Antibody Fv designs against a Bacillota Se/S carrier protein-like domain

The starting design was an antibody Fv that sat on its target, a Se/S carrier protein-like domain-containing protein from Bacillota, mainly through CDR-H3. All structures and binding outcomes here were computed, and none was measured.

Target sequence: MTLYIKVGSITNAQRSQRSLRQKGYKSIIKKLENPSPQDGCGYMVVVNTYTEEPISILIKEGIQIRGVERK

Starting design: VH: QVQLQQSGAEVKKPGESLKISCKGSGYNIFYSVTGWVRQMPGKGLEWMGIILELLSIIRYSPSFQGQVTISADKSISTAYMQWSSLKASDTAMYYCARSSNFNLYRLGLTEPGSDVIWGQGTMVTVSS VL: DIQMTQSPSTLSASVGDRVTITCRASQSIYSYLAWYQQKPGKAPKLLIYQASSLQSGVPSRFSGSESGTEFTLTISSLQPDDFATYYCQQGYSTPLTFGQGTKLEIK

Numbering is sequential along each chain; binder residues are marked VH or VL, and unmarked residues are the target's. VH Ser100 to VH Leu104 lay along the Arg66–Arg70 strand, held by backbone hydrogen bonds. VH Asn103, VH Tyr105, VH Arg106, VL Tyr30 and VL Tyr92 met the Ser36–Asp39 loop, while VH Tyr31, VH Leu54 and VH Leu55 covered the helix bearing Ile55 and Ile59. Each mutant was made from and compared with the reference, the best design up to that point.

Mutant 1. VH p.Tyr31Asp/p.Arg106Lys ranked far lower and was dropped. In CDR-H1, VH Tyr31 had packed against Glu52 and Ile55 and hydrogen-bonded to Ser56 and Arg70. In CDR-H3, VH Arg106 had hydrogen-bonded to Ser36 and Gln38. The mutant could not be placed reliably. An acid near Glu52 and the loss of the guanidinium group were both plausible causes.

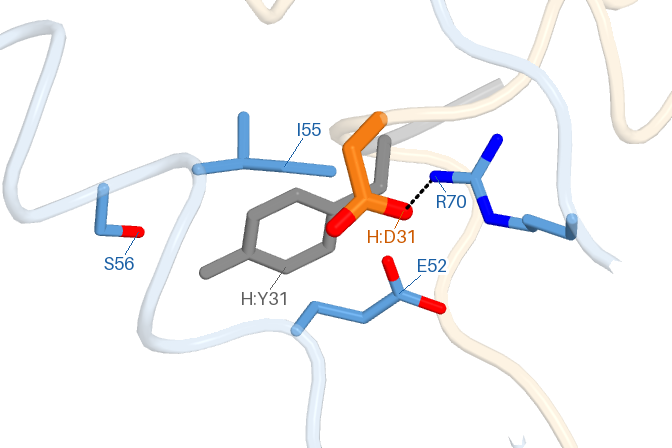
VH p.Tyr31Asp with Glu52, Ile55, Ser56 and Arg70, showing the old side chain in gray, the new in orange and target residues in blue. These views use one predicted model apiece and draw its polar contacts as dashes; the text counts only contacts that most of the models share.

Mutant 2. VH p.Leu54Val improved the modelled interface and became the reference. This CDR-H2 position packed against Ile55 and Ile59 before and after, so the shorter hydrophobic side chain may simply have fitted the helix more comfortably. In this reference, VH Arg106 also formed a salt bridge with Asp39.

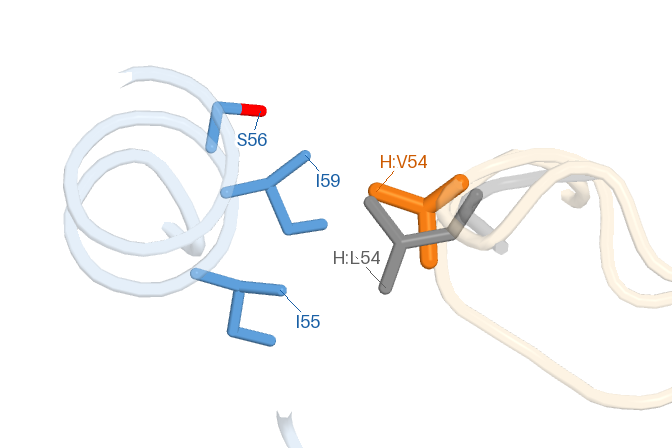
VH p.Leu54Val with Ile55, Ser56 and Ile59.

Mutant 3. VH p.Phe102Ile/p.Arg106Asp was far less likely to bind, by the model, and was discarded. VH Phe102 had rested on Ile65, Gly67 and Val68, and VH Arg106 had paired with Asp39. No dependable pose emerged. Removing the ring while putting an acid near Asp39 probably disturbed both the strand and loop contacts.

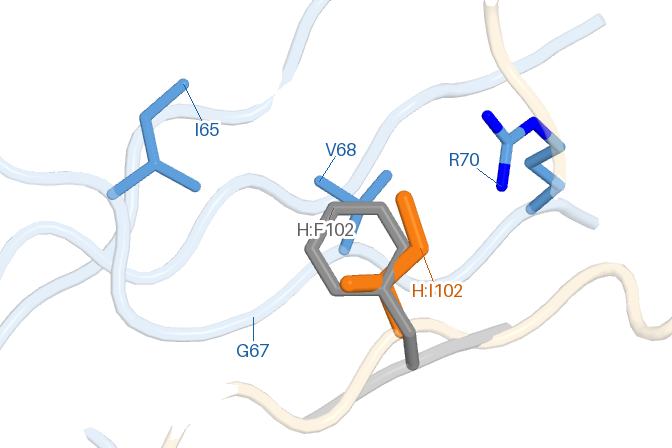
VH p.Phe102Ile with Ile65, Gly67, Val68 and Arg70.

Mutant 4. VH p.Val33Leu/p.Ser114Ala was predicted to boost binding, and both swaps were kept. Neither position, in CDR-H1 and CDR-H3 respectively, touched the target consistently before or after. VH Ser100 gained packing against Arg70, while VH Phe102 lost Ile65 and VL Tyr92 lost its backbone hydrogen bond to Gln38. These shifts did not explain the gain, and neither swap could be credited alone.

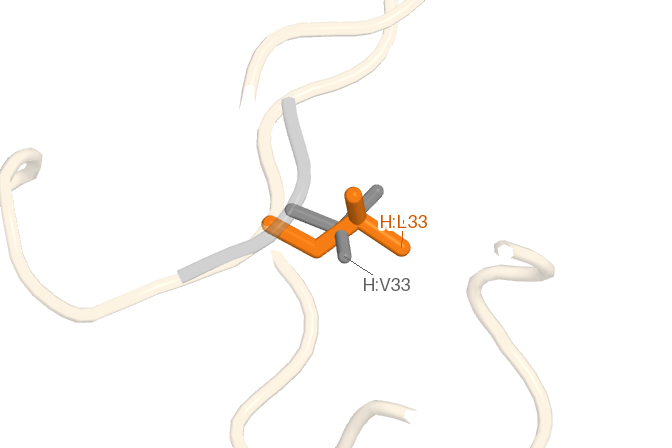
VH p.Val33Leu, with no target residue near enough to draw.

Mutant 5. VL p.Tyr92Phe ranked about level, so the reference stood. Either ring at this CDR-L3 position packed against Gln38, suggesting that the hydroxyl added little.

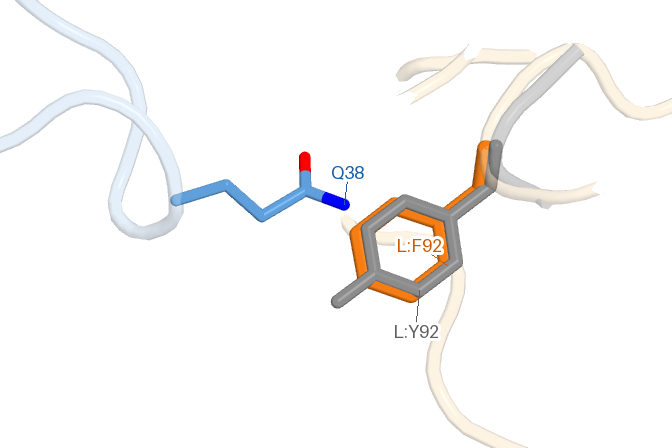
VL p.Tyr92Phe with Gln38.

Mutant 6. VH p.Tyr105Pro left predicted binding essentially unchanged and was not adopted. Tyrosine had packed against Gln38 and Asp39, whereas proline made no lasting contact. VH Asn103 also lost its hydrogen bond to Asp39, while VH Phe102 regained Ile65. The ring at this position appeared dispensable.

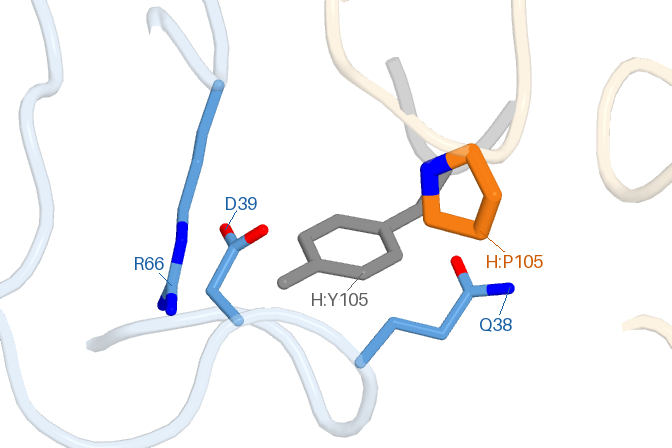
VH p.Tyr105Pro with Gln38, Asp39 and Arg66.

Mutant 7. With VH p.Tyr105Trp/p.Arg106Phe, the modelled interface deteriorated sharply, and the reference was retained. Both new rings packed against Gln38, but neither reached Asp39, and VL Tyr92 lost its hold on Gln38. Phenylalanine could not supply the arginine's hydrogen bonds or salt bridge, a likely cause, although the bulkier tryptophan may have contributed.

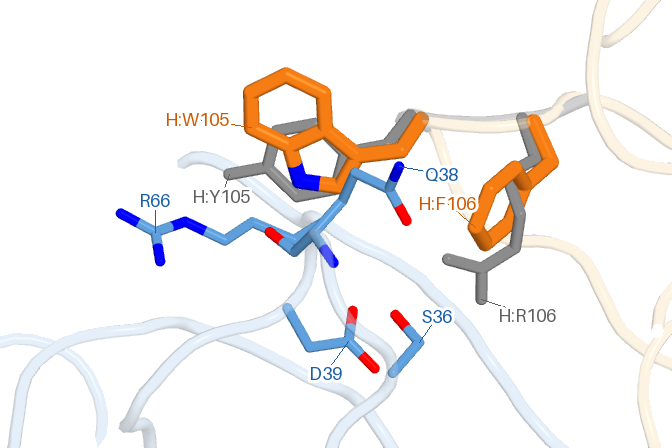
VH p.Tyr105Trp/p.Arg106Phe with Ser36, Gln38, Asp39 and Arg66.

Mutant 8. VH p.Ser100Gln/p.Arg106Lys was a much poorer predicted binder and was set aside. VH Gln100 kept the serine's contacts with Arg70 and added a hydrogen bond to its backbone. VH Lys106 still packed against Gln38 but lost the bonds to Ser36, Gln38 and Asp39. Positive charge alone therefore seemed a poor substitute for arginine's reach and multiple donors, though the swaps were not separated.

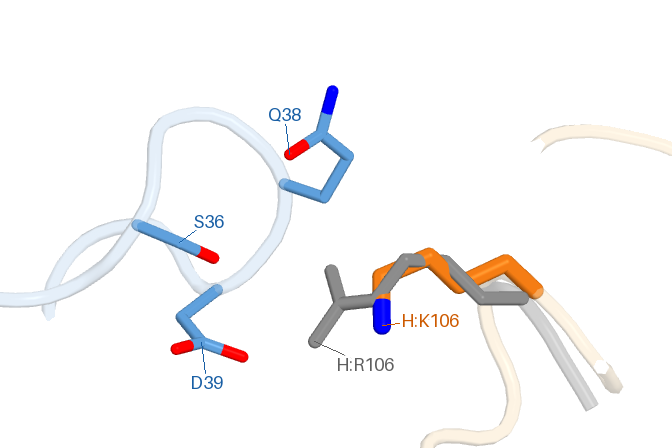
VH p.Arg106Lys with Ser36, Gln38 and Asp39.

Mutant 9. VH p.Phe102Ile, on its own, was predicted to diminish binding and was not kept. Isoleucine preserved the backbone hydrogen bond and packing with Val68 but no longer covered Gly67. VH Tyr105 traded Gln38 for Arg66, VH Arg106 lost its bond to Ser36, and VH Glu111 came near the like-charged Asp39. Glycine leaves a strand's backbone exposed, which a flat nonpolar ring probably covered better.

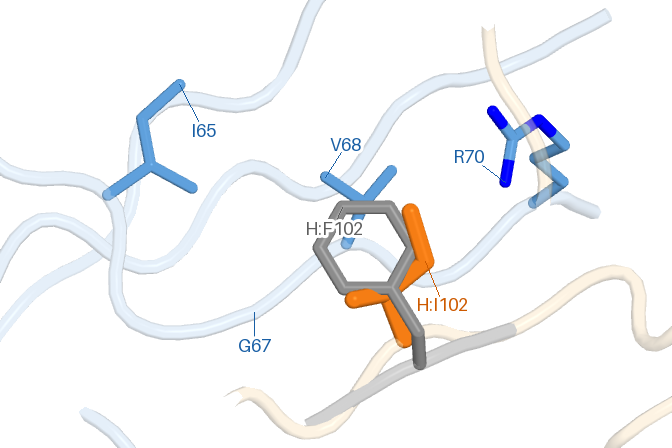
VH p.Phe102Ile with Ile65, Gly67, Val68 and Arg70.

Mutant 10. VH p.Phe102Met/p.Asn103Asp ranked lower, leaving the reference in place. Methionine likewise held Val68 but missed Gly67, and VH Asp103 replaced a hydrogen bond to Asp39 with a close approach of two negative charges. Packing by VH Ser100 on Arg70 and VH Arg106 on Gln38 also disappeared. Either swap could have been responsible.

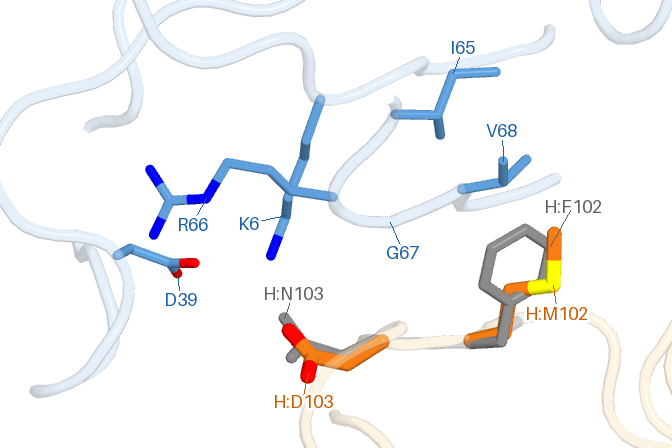
VH p.Phe102Met/p.Asn103Asp with Lys6, Asp39 and Ile65 through Val68.

Mutant 11. VH p.Asn101Trp/p.Phe102Val was predicted to diminish binding greatly and was dropped. VH Asn101 had packed against Glu69 and hydrogen-bonded to the Arg70 backbone, next to VH Phe102 on Gly67 and Val68. The pose became uncertain, perhaps because tryptophan crowded the strand while valine covered too little of it.

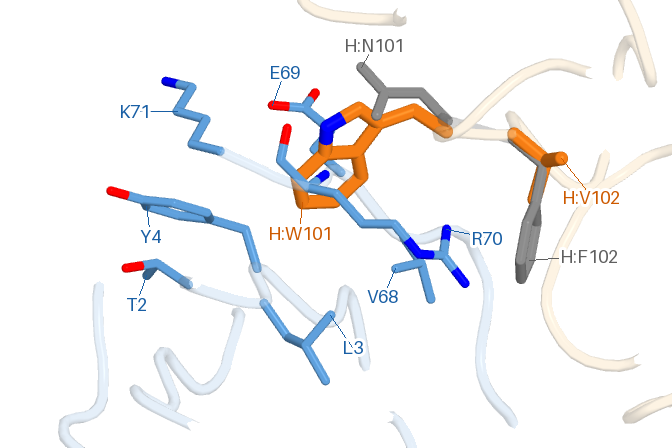
VH p.Asn101Trp/p.Phe102Val laid onto the reference pose, with Thr2 through Tyr4 and Val68 through Lys71.

Mutant 12. VH p.Arg106Leu made the design much less likely to bind, by the model, and was discarded. Leucine kept the packing on Gln38 but could form no side-chain bonds to Ser36, Gln38 or Asp39. VL Tyr30 and VL Tyr92 lost their packing on Pro37 and Gln38, although VH Phe102 regained Ile65. This single swap suggested that arginine's polar contacts anchored the loop and outweighed its nearness to the positive Lys6.

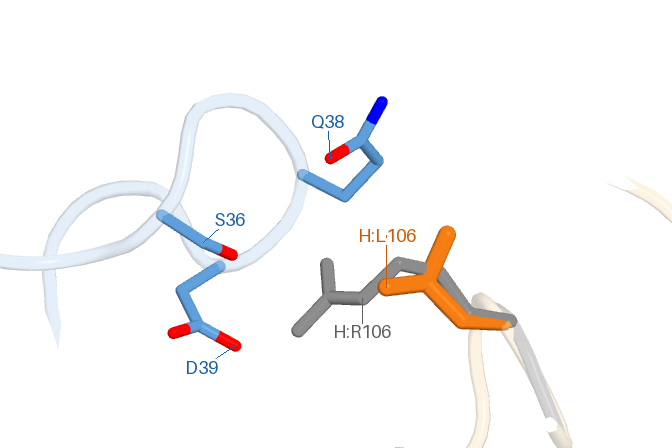
VH p.Arg106Leu with Ser36, Gln38 and Asp39.

Mutant 13. VH p.Phe102His ranked far below the reference, which stood. Histidine kept the packing on Gly67 and Val68 and the backbone hydrogen bond, so the contacts did not account for the loss. Burying a polar ring on this nonpolar patch may have been costly.

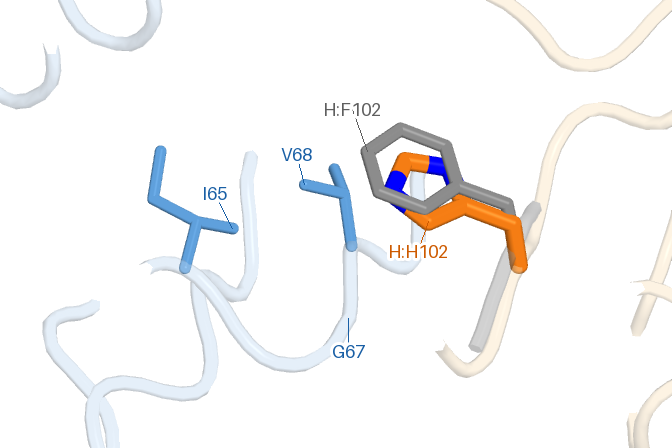
VH p.Phe102His with Ile65, Gly67 and Val68.

Mutant 14. VH p.Tyr105Gly left the modelled interface about as good as before and was not carried forward. Glycine only grazed Gln38. VH Arg106 lost its salt bridge and VH Ser100 its packing on Arg70, while VL Tyr92 recovered its backbone bond to Gln38. As with proline, the tyrosine ring seemed unnecessary.

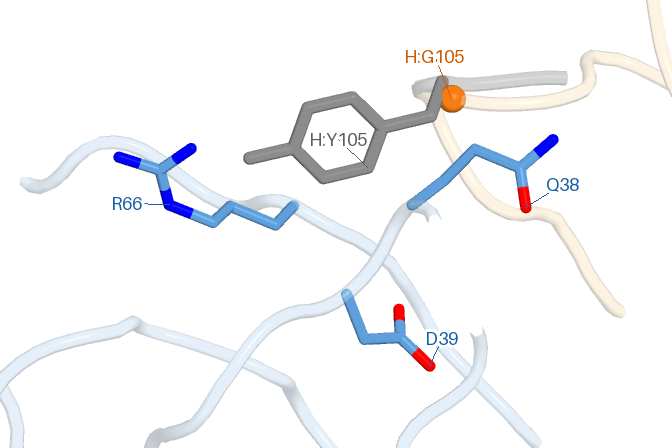
VH p.Tyr105Gly with Gln38, Asp39 and Arg66.

Mutant 15. VH p.Leu104Val was a better predicted binder and became the reference. Valine retained the backbone hydrogen bond and packing with Arg66. VH Tyr105 now also packed against and hydrogen-bonded to Arg66, and VL Tyr92 regained its backbone bond to Gln38, though VH Ser100 stopped packing on Arg70. A compact, beta-branched residue may have suited the strand pairing better.

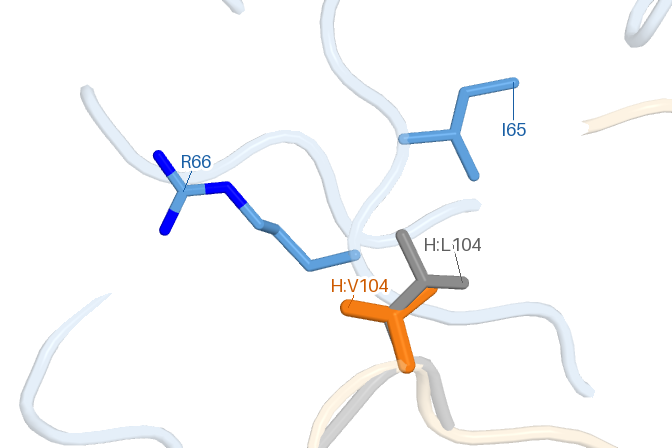
VH p.Leu104Val with Ile65 and Arg66.

Mutant 16. VH p.Arg106Asn/VL p.Tyr30Asn ranked lower and was not adopted. VH Asn106 hydrogen-bonded to Gln38 but reached neither Ser36 nor Asp39. In CDR-L1, VL Asn30 gave up the tyrosine's packing on Pro37. VH Ser100 packed on Arg70 again, but both swaps thinned contact with the loop, and their effects could not be separated.

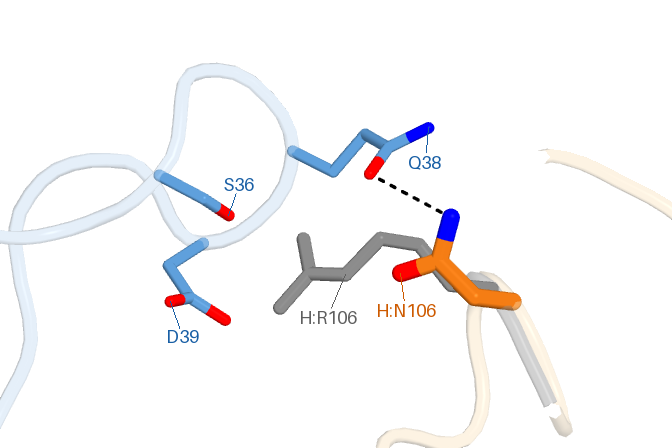
VH p.Arg106Asn with Ser36, Gln38 and Asp39.

The best design overall was mutant 15, carrying VH p.Val33Leu/p.Leu54Val/p.Leu104Val/p.Ser114Ala. It ranked far higher than the start and had a confidently predicted interface.

Final design: VH: QVQLQQSGAEVKKPGESLKISCKGSGYNIFYSLTGWVRQMPGKGLEWMGIILEVLSIIRYSPSFQGQVTISADKSISTAYMQWSSLKASDTAMYYCARSSNFNVYRLGLTEPGADVIWGQGTMVTVSS VL: DIQMTQSPSTLSASVGDRVTITCRASQSIYSYLAWYQQKPGKAPKLLIYQASSLQSGVPSRFSGSESGTEFTLTISSLQPDDFATYYCQQGYSTPLTFGQGTKLEIK

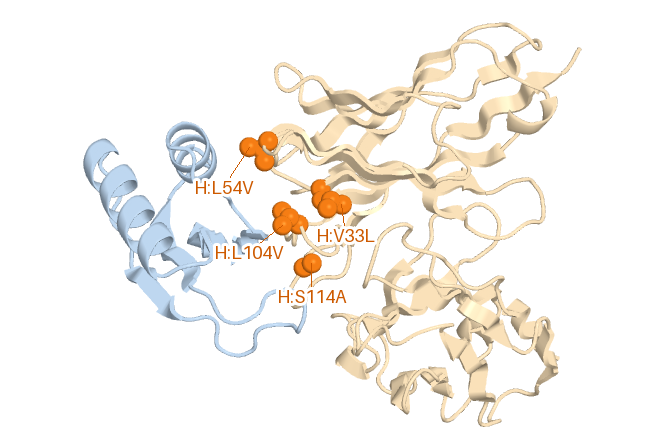
The whole final complex, with the target pale blue, the binder pale orange and side chains that differ from the start as orange spheres.

For this target, the predictions favored backbone pairing with the Arg66–Arg70 strand, a flat nonpolar ring at VH 102 over Gly67 and Val68, and arginine at VH 106 bonding to the Ser36–Asp39 loop. Valine was preferred to leucine at VH 54 on the helix and VH 104 on the strand. VH Leu33 and VH Ala114 helped as a pair, away from the interface. VH 105 tolerated proline or glycine, and VL 92 tolerated phenylalanine. VH Tyr31, VH Asn101, VH Asn103 and VL Tyr30 seemed worth keeping, though they were changed only alongside other swaps. The predictions argued against aliphatic or polar replacements for VH Phe102, any tested replacement for VH Arg106 and, more tentatively, acidic side chains near Asp39 or Glu52.